An aspartate on one of the target's helices sat in the middle of this binding site, offering a negative charge right beside a patch of hydrophobic side chains. The target was a (2Fe-2S) ferredoxin domain-containing protein from Pseudobdellovibrionaceae, and the binder was a nanobody of 121 residues. Every structure and binding outcome here was a computational estimate, and none was measured.

The target sequence was: MLKNYNPKFTKGSLFICTKCGKDFSDPKPERAEKLKSDLRSDLKEIDAHKKIRVMTSGCLGLCQKDEQTFAYYPNYGEMEMLSTSDDFKTAKSDILTYIKTKL

The starting nanobody was: QVQLVESGGGLVQAGGSLRLSCAASGFTSSILSMAWYRQAPGKEREWVAAIITGDGDTRYADSVKGRFTISRDNAKNTVYLQMNSLKPEDTAVYYCNVLTTNSRGRILRYWGQGTQVTVSA

This is the structural model for those sequences.
């Protein structure tokens, strides 16, 4: 029997592409995991860690040179595919700002 | 073409007030946030205040909390910084910053030219 459960994260899920960092001109194979870890911590500080779950994913089907791609899947509505800088500090700041517009 | 124009800077005595404005034009995509930064001579540019467009959430640096207020006129894509109880330490060039997306979903940052604020003792 198929059971339907309520979503654990009340707004949606955000996936950071793991392939992007590996393909940077200056490769950063751990980039997506570091972004996930730091963003989860930032969201916990503002009590938003149970609203949007940050995860990593393999290739999201959009590869842009020296850009960090991520996707947002809201619980309701259409998904969005976005990209940001290959700079860690900039990428983290941009993704966090984007998440805040969805809260 | 994207354009950010700051205004409202000037010379003011300590304890005084100024209101900065930043008019944003030429944006074809959603604005994610509007913010103010400042840079004093010989120092790195530092963040002052931001407003997030989704819920209108405002954030402030500790050094300005309670004295500065950021606000936005959504109809005009204009952000304001009301600066009260000004101190000589607030002397800096103040820069407007806009975070937006282009049509392909790339997140971009834009900066204004800056406006000088000078607070005399």
């Amino acid at each position: 029997m198929l059971k339907n459960y309520n979503p654990k994260f009340t707004k949606g899920s955000l996936f950071i592409c793991t392939k992007c960092g590996k393909d940077f001109s200056d490769p950063k194979p751990e980039r997506a995991e570091k972004l996930k870890s730091d963003l989860r911590s930032d969201l916990k500080e503002i009590d938003a860690h149970k609203k949007i779950r940050v995860m990593t994913s393999g290739c999201l089907g959009l590869c842009q040179k020296d850009e960090q791609t991520f996707a947002y899947y809201p619980n309701y509505g259409e998904m969005e595919m976005l990209s940001t800088s290959d700079d860690f500090k900039t990428a983290k700041s941009d993704i966090l700002t984007y998440i805040k517009t969805k809260l | 073409q994207v354009q950010l124009v700051e205004s409202g800077g000037g010379l003011v005595q300590a304890g005084g007030s100024l209101r900065l404005s930043c008019a944003a034009s030429g944006f074809t995509s959603s604005i994610l946030s509007m913010a103010w930064y400042r840079q004093a001579p010989g120092k790195e540019r530092e963040w002052v205040a931001a407003i997030i467009t989704g819920d209108g959430d405002t954030r402030y640096a500790d050094s300005v909390k309670g004295r500065f207020t950021i606000s936005r006129d959504n109809a005009k894509n204009t952000v304001y910084l009301q600066m009260n109880s000004l101190k000589p330490e607030d002397t800096a060039v103040y820069y407007c910053n806009v975070l937006t997306t282009n049509s392909r979903g790339r997140i971009l940052r834009y900066w204004g030219q800056g406006t000088q604020v000078t607070v005399s003792a």

Numbering ran sequentially along each chain, without any antibody scheme. That aspartate was the target's D94, and it formed a salt bridge with R109 in the binder's CDR3. In the same loop, G105 and I107 made backbone hydrogen bonds with S83 on a target strand, R106 paired with the target's E67, and L99 rested against the helix. The binder's L32 and I52 met that helix farther along, and its R59 lay near a like charge, the target's K100. Each mutant was built on the running best, initially this design, and compared with it.

We began with I107L, and recognition of the target was predicted to deteriorate. The binder's isoleucine had nestled against the target's F70, T84 and D94. Leucine has the same size but branches farther from the backbone, and this mutant could not be placed reliably on the target. Shape may have mattered, though there were no new contacts to confirm it.

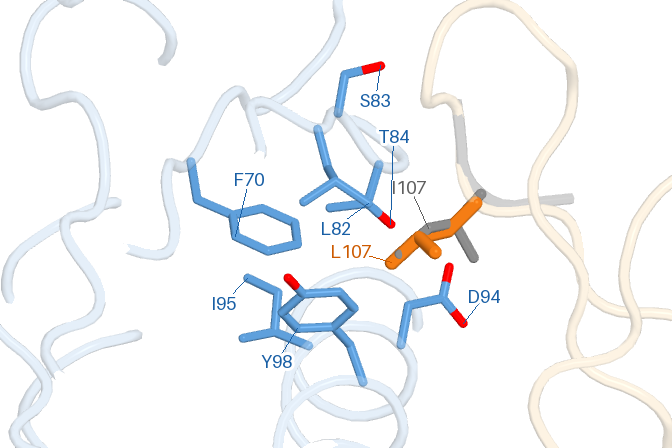
The I107L swap near target F70, S83, T84 and D94, with the old side chain gray, the new one orange and the target's residues blue. In every panel, a dashed line is a polar contact in that particular model; only those that persist from model to model count as bonds in the text.

The predicted effect of I107F, at the same position, was weaker binding. No trustworthy arrangement of the complex emerged. A rigid aromatic ring may have been too bulky for the space beside the target's F70, where the binder's backbone also had to stay close to S83.

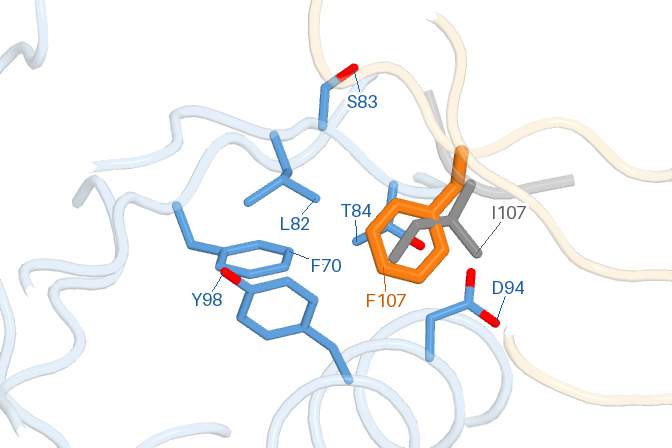
The I107F swap among target F70, L82, S83, T84 and D94.

R104E/I107L, when placed in the running best, shifted modelled binding unfavorably. The binder's R104, in CDR3, had only grazed the target's Q64 and M81, and the mutant's position on the target was uncertain. Glutamate reversed a charge on a loop facing acidic residues, but I107L had already lost ground alone, so the reversal could not be blamed.

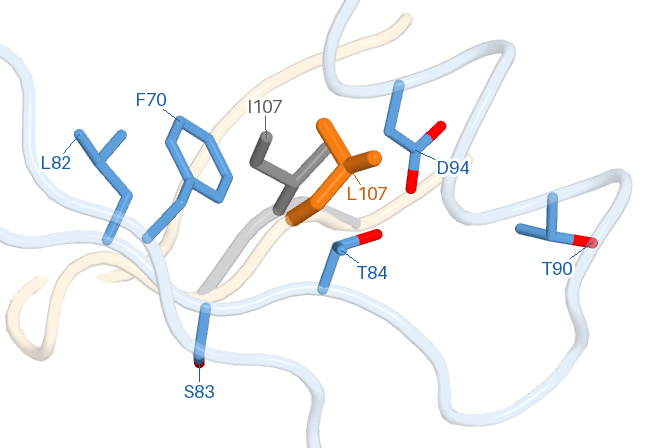
The I107L swap of R104E/I107L, laid onto the earlier design's pose, near target F70, S83, T84 and D94.

The S33E mutant was predicted to associate with the target far more readily than the running best. In CDR1, the short serine had scarcely reached the target's T97, whereas the longer glutamate lay against it. The extra reach plausibly filled a gap beside the helix, although that modest contact hardly explained so large a gain. S33E was carried forward.

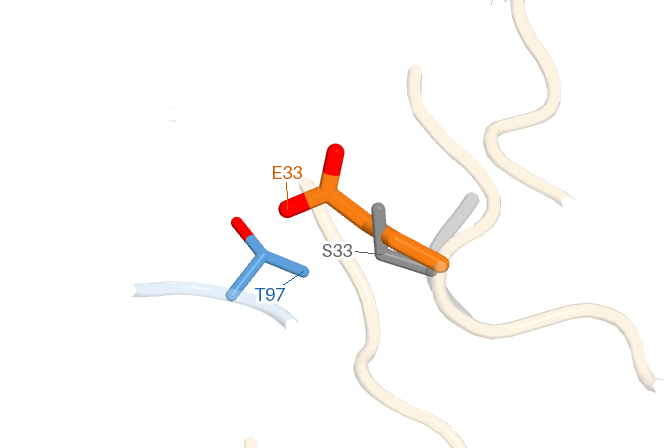
The S33E swap beside target T97.

Grafting R106L onto this new running best greatly loosened its predicted grip. The binder's arginine had stretched along the target's E67, S83 and T84 and formed a salt bridge with E67. Leucine kept some hydrocarbon bulk but had no charge, and the mutant found no dependable binding mode. Losing the ion pair was a reasonable explanation.

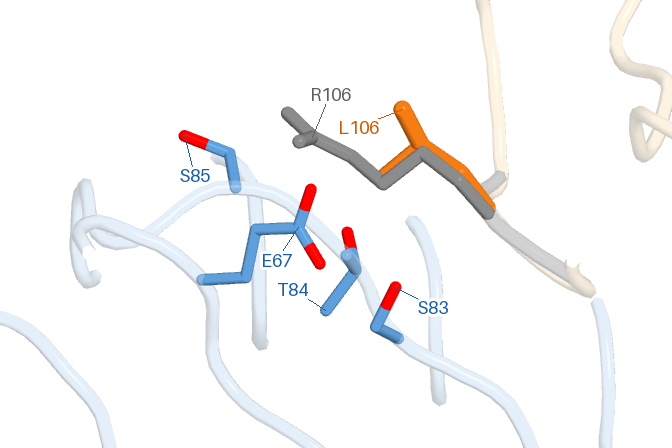
The R106L swap near target E67, S83, T84 and S85.

With E33Q/T101K, computed recognition deteriorated sharply. The binder's Q33 still touched the target's T97. In CDR3, the binder's own T101 had just brushed the target's L82, while lysine leaned on L82 and formed a salt bridge with the target's E80. The binder's R109 also gained a hydrogen bond to the target's S93. These added contacts did not explain the loss, and they showed that a new salt bridge was no guarantee of a better design.

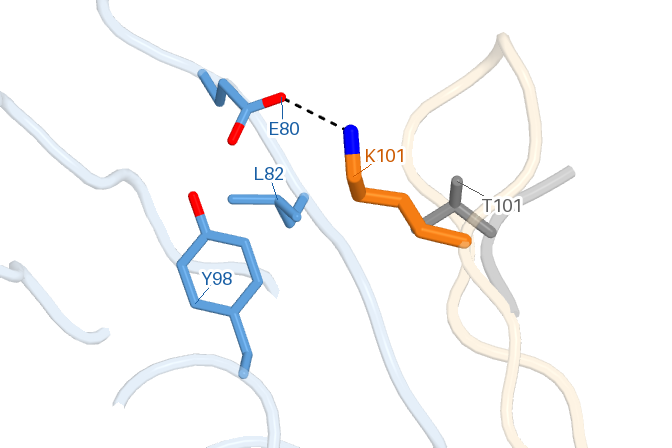
The T101K swap of E33Q/T101K near target E80, L82 and Y98.

The expected effect of L32P/L99K was much weaker binding. The binder's L32, in CDR1, had rested on the target's T101, and its L99 on the target's T97. The mutant gave no credible complex. Proline could have distorted the loop, and lysine could have forced a charge into a sheltered spot, but the two effects were inseparable.

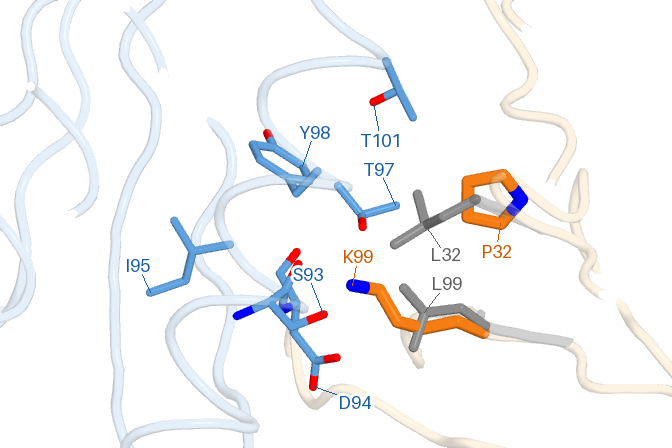
The L32P and L99K swaps, laid onto the earlier design's pose, near target D94, T97, Y98 and T101.

R109Y, introduced into the running best, shifted predicted binding steeply downward. The binder's tyrosine still reached the target's D94, lying against it and making a hydrogen bond, but the arginine's salt bridge was gone. Because this swap came alone, it was good evidence that D94 preferred a positive partner to a neutral hydrogen bond donor.

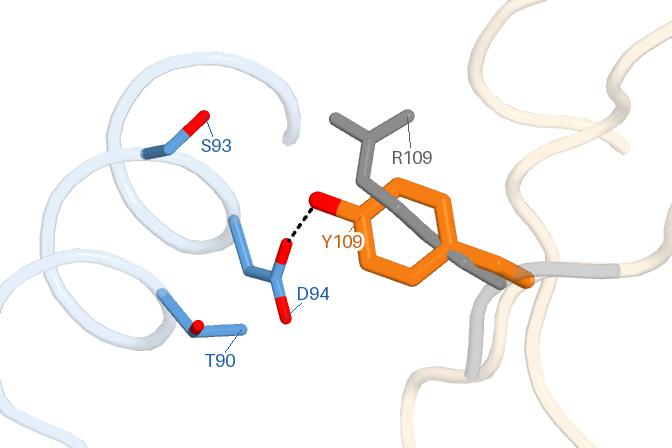
The R109Y swap near target T90, S93 and D94.

The I52T/R106N mutant was computed to associate far less readily. The binder's I52, in CDR2, had covered the target's K100 and T101, and R106 had supplied the salt bridge to E67. Both replacements were smaller and neutral, and no convincing placement remained. The result fitted a need for charge at binder position 106, though lost hydrophobic surface at 52 could also have contributed.

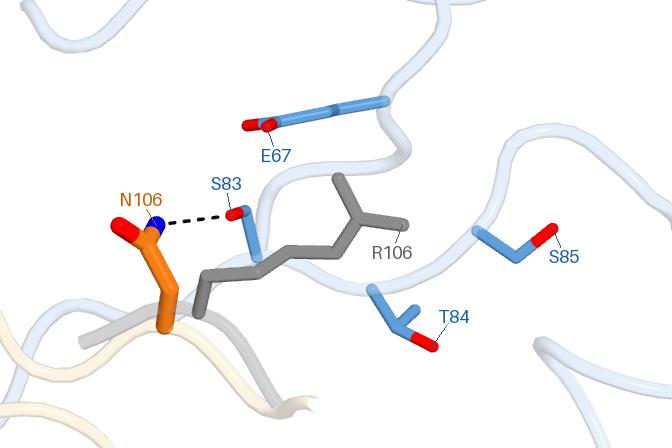
The R106N swap of I52T/R106N near target E67, S83, T84 and S85.

Adding L99K/I107F to the running best was predicted to loosen its hold severely. The binder's L99 had touched the target's T97, while I107 by now sat against F70, L82 and D94. The mutant's docking was unreliable. Each swap had appeared in an earlier loss, and together they may have put both charge and excess bulk into a snug region.

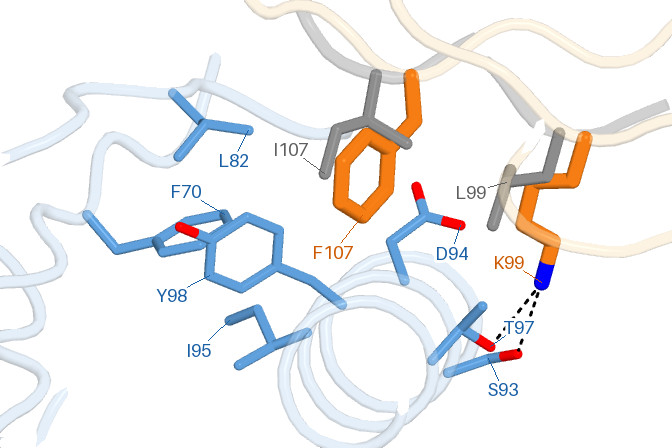
The L99K and I107F swaps near target F70, L82, D94, T97 and Y98.

When E33G/T101K was made, modelled recognition fell a long way. Glycine removed the binder side chain that had reached the target's T97, and lysine again replaced the threonine near the target's L82. This time no settled complex was obtained. Both mutants carrying T101K had also given up E33, so neither revealed which change was costly.

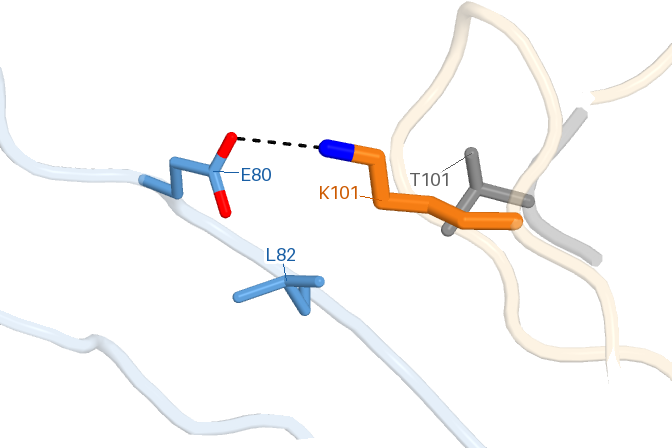
The T101K swap of E33G/T101K near target E80 and L82.

The computed effect of T101F/G105Q was far weaker binding. The binder's T101 had made only glancing contact with the target's L82, but G105 had bonded backbone to backbone with S83. The mutant's orientation was left unresolved. Glycine allows close approaches and unusual backbone angles, so glutamine may have disturbed that pairing, or the new ring may have crowded the strand.

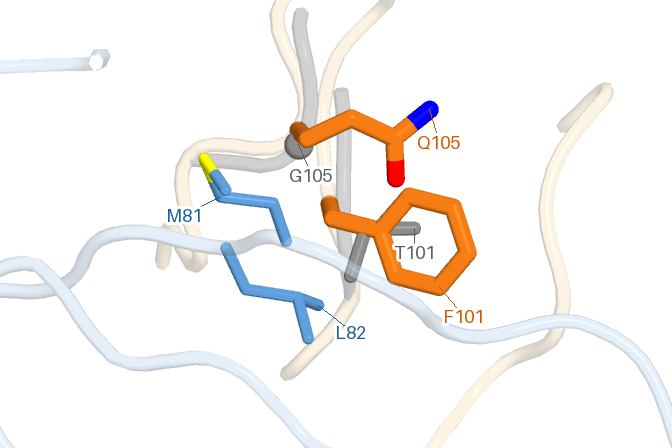
The T101F and G105Q swaps near target M81 and L82.

T53V/I107L, set into the running best, moved predicted binding in the unfavorable direction. In CDR2, valine lost the threonine's faint contact with the target's T101. The binder's L107 kept the backbone bond to S83 and the contacts with F70 and D94, but touched T84 in place of L82, and R109 gained a hydrogen bond to S93. Leucine could therefore be accommodated, and these small rearrangements did not clearly account for the decline.

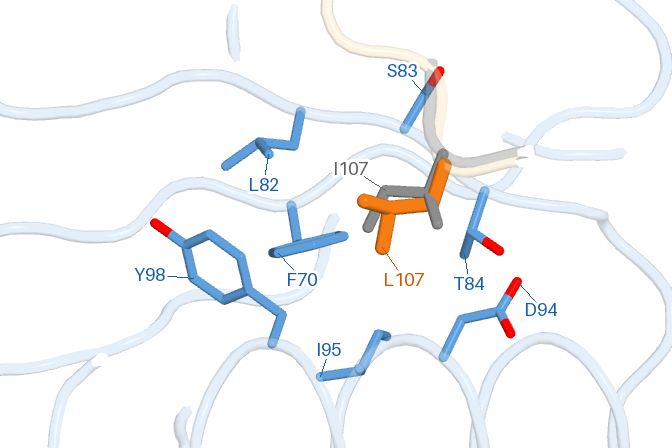
The I107L swap of T53V/I107L near target F70, L82, S83, T84 and D94.

The I52A/G105M mutant was expected to associate much less readily. Alanine cut back the binder side chain that had met the target's K100 and T101, while methionine added bulk where glycine had paired with S83. No reliable complex resulted. Both positions had now featured in repeated losses, though neither had been changed alone.

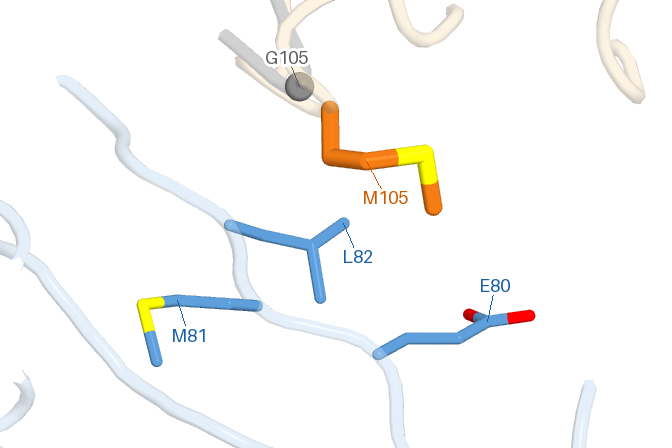
The G105M swap of I52A/G105M near target E80, M81 and L82.

Grafting on R106Y weakened the modelled grip greatly. Tyrosine was large and could donate a hydrogen bond, yet the mutant could not be positioned with any assurance. Like leucine and asparagine, it lacked the positive charge that the binder's R106 had presented to the target's E67, which strengthened the case for that salt bridge.

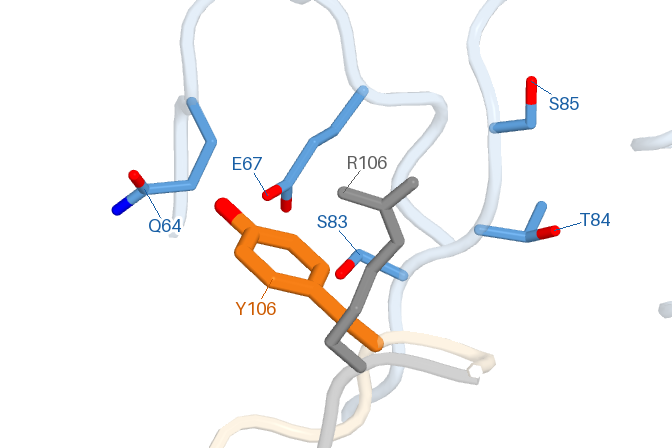
The R106Y swap, laid onto the earlier design's pose, near target Q64, E67, S83 and T84.

With L99F/I107L, recognition was predicted to improve. The binder's L99 had touched only the target's T97, whereas phenylalanine spread across D94, T97 and Y98. L107 kept the isoleucine's contacts, including the backbone bond to S83, and also reached Y98. The binder's R109 gained a hydrogen bond to T97, while L32 left the target's T101 and I52 left K100. The neighboring hydrophobic side chains seemed to enclose Y98 together, which might explain why leucine suited this setting after its earlier losses. L99F was never tried alone, so the credit went to the pair, and both were kept.

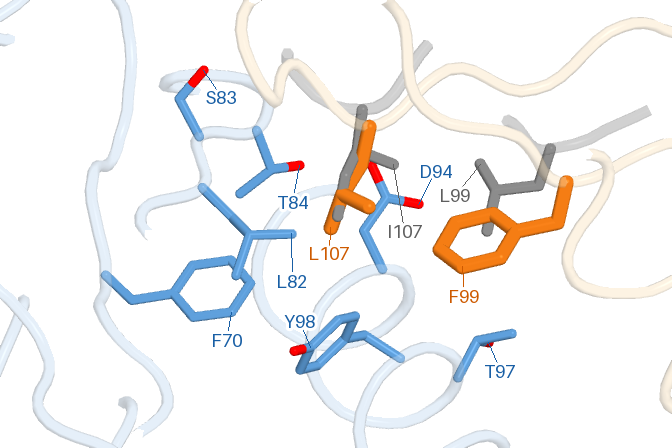
The L99F and I107L swaps near target F70, L82, D94, T97 and Y98.

The predicted effect of S30T/G54E was stronger binding. Neither binder position, in CDR1 and CDR2 respectively, made lasting contact with the target before or after. Elsewhere, the binder's R59 gained a hydrogen bond to the backbone of the target's K100. An indirect adjustment of the loops was possible, but the contacts did not settle the cause. Both swaps joined the running best.

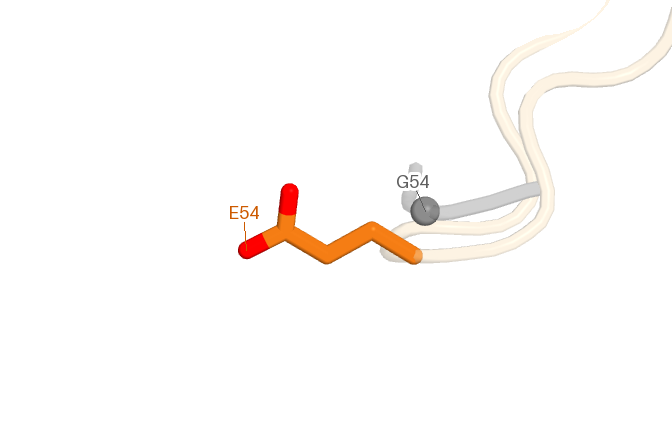
The G54E swap of S30T/G54E, with no target residue close enough to be drawn.

L107F, when placed in that design, shifted computed binding strongly for the worse. The binder's leucine had fitted among the target's F70, L82, D94 and Y98, and with phenylalanine no believable complex was found. As in the earlier mutants with a ring here, crowding was a plausible cause.

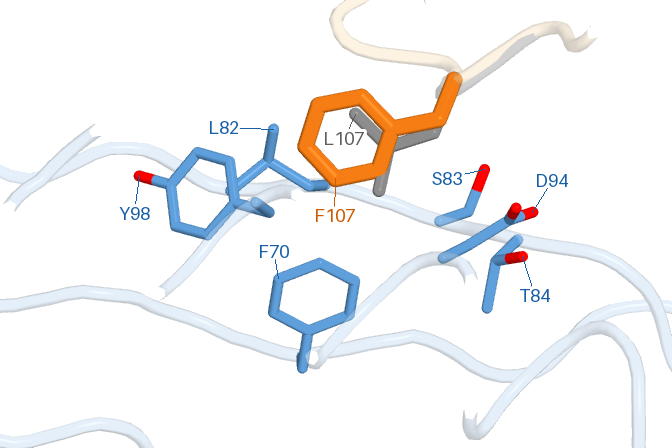
The L107F swap among target F70, L82, S83, D94 and Y98.

The best design overall carried S30T/S33E/G54E/L99F/I107L. It was predicted to bind far better than the starting nanobody, and its interface was modelled with confidence.

Its sequence was: QVQLVESGGGLVQAGGSLRLSCAASGFTSTILEMAWYRQAPGKEREWVAAIITEDGDTRYADSVKGRFTISRDNAKNTVYLQMNSLKPEDTAVYYCNVFTTNSRGRLLRYWGQGTQVTVSA

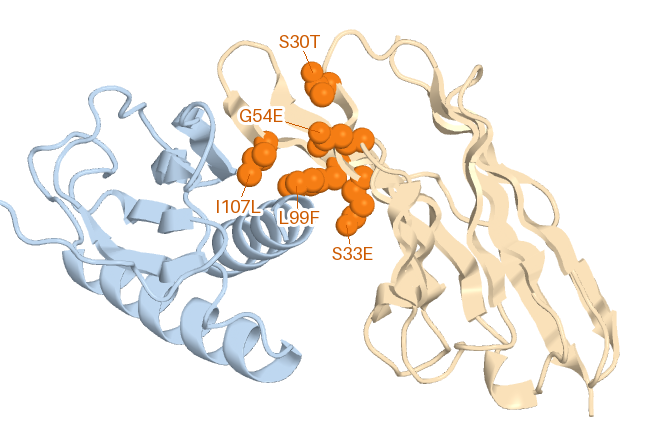
The whole final complex, with the target pale blue, the binder pale orange and the side chains that differ from the start as orange spheres.

So what did this target want from a binder? The predictions favored a CDR3 that paired its backbone with the target's S83 through positions 105 and 107, with glycine retained at 105. They favored arginines on either side: R106 for the target's E67, joined in the final model by R104, and R109 for D94. Between strand and helix, they favored phenylalanine at binder position 99 together with leucine at 107, covering the target's F70, L82, T97 and Y98.

Around that core, the predictions favored glutamate at binder position 33, and the best design kept I52 against the target's T101 and R59 against K100. T30 and E54 helped as a pair without steady contact of their own. The clearest things to avoid were neutral replacements for R106 or R109 and phenylalanine at 107. Lysine at 99 or 101, a side chain at 105 and a smaller residue at 52 were also disfavored, with less certainty, because each was only ever tried alongside another swap.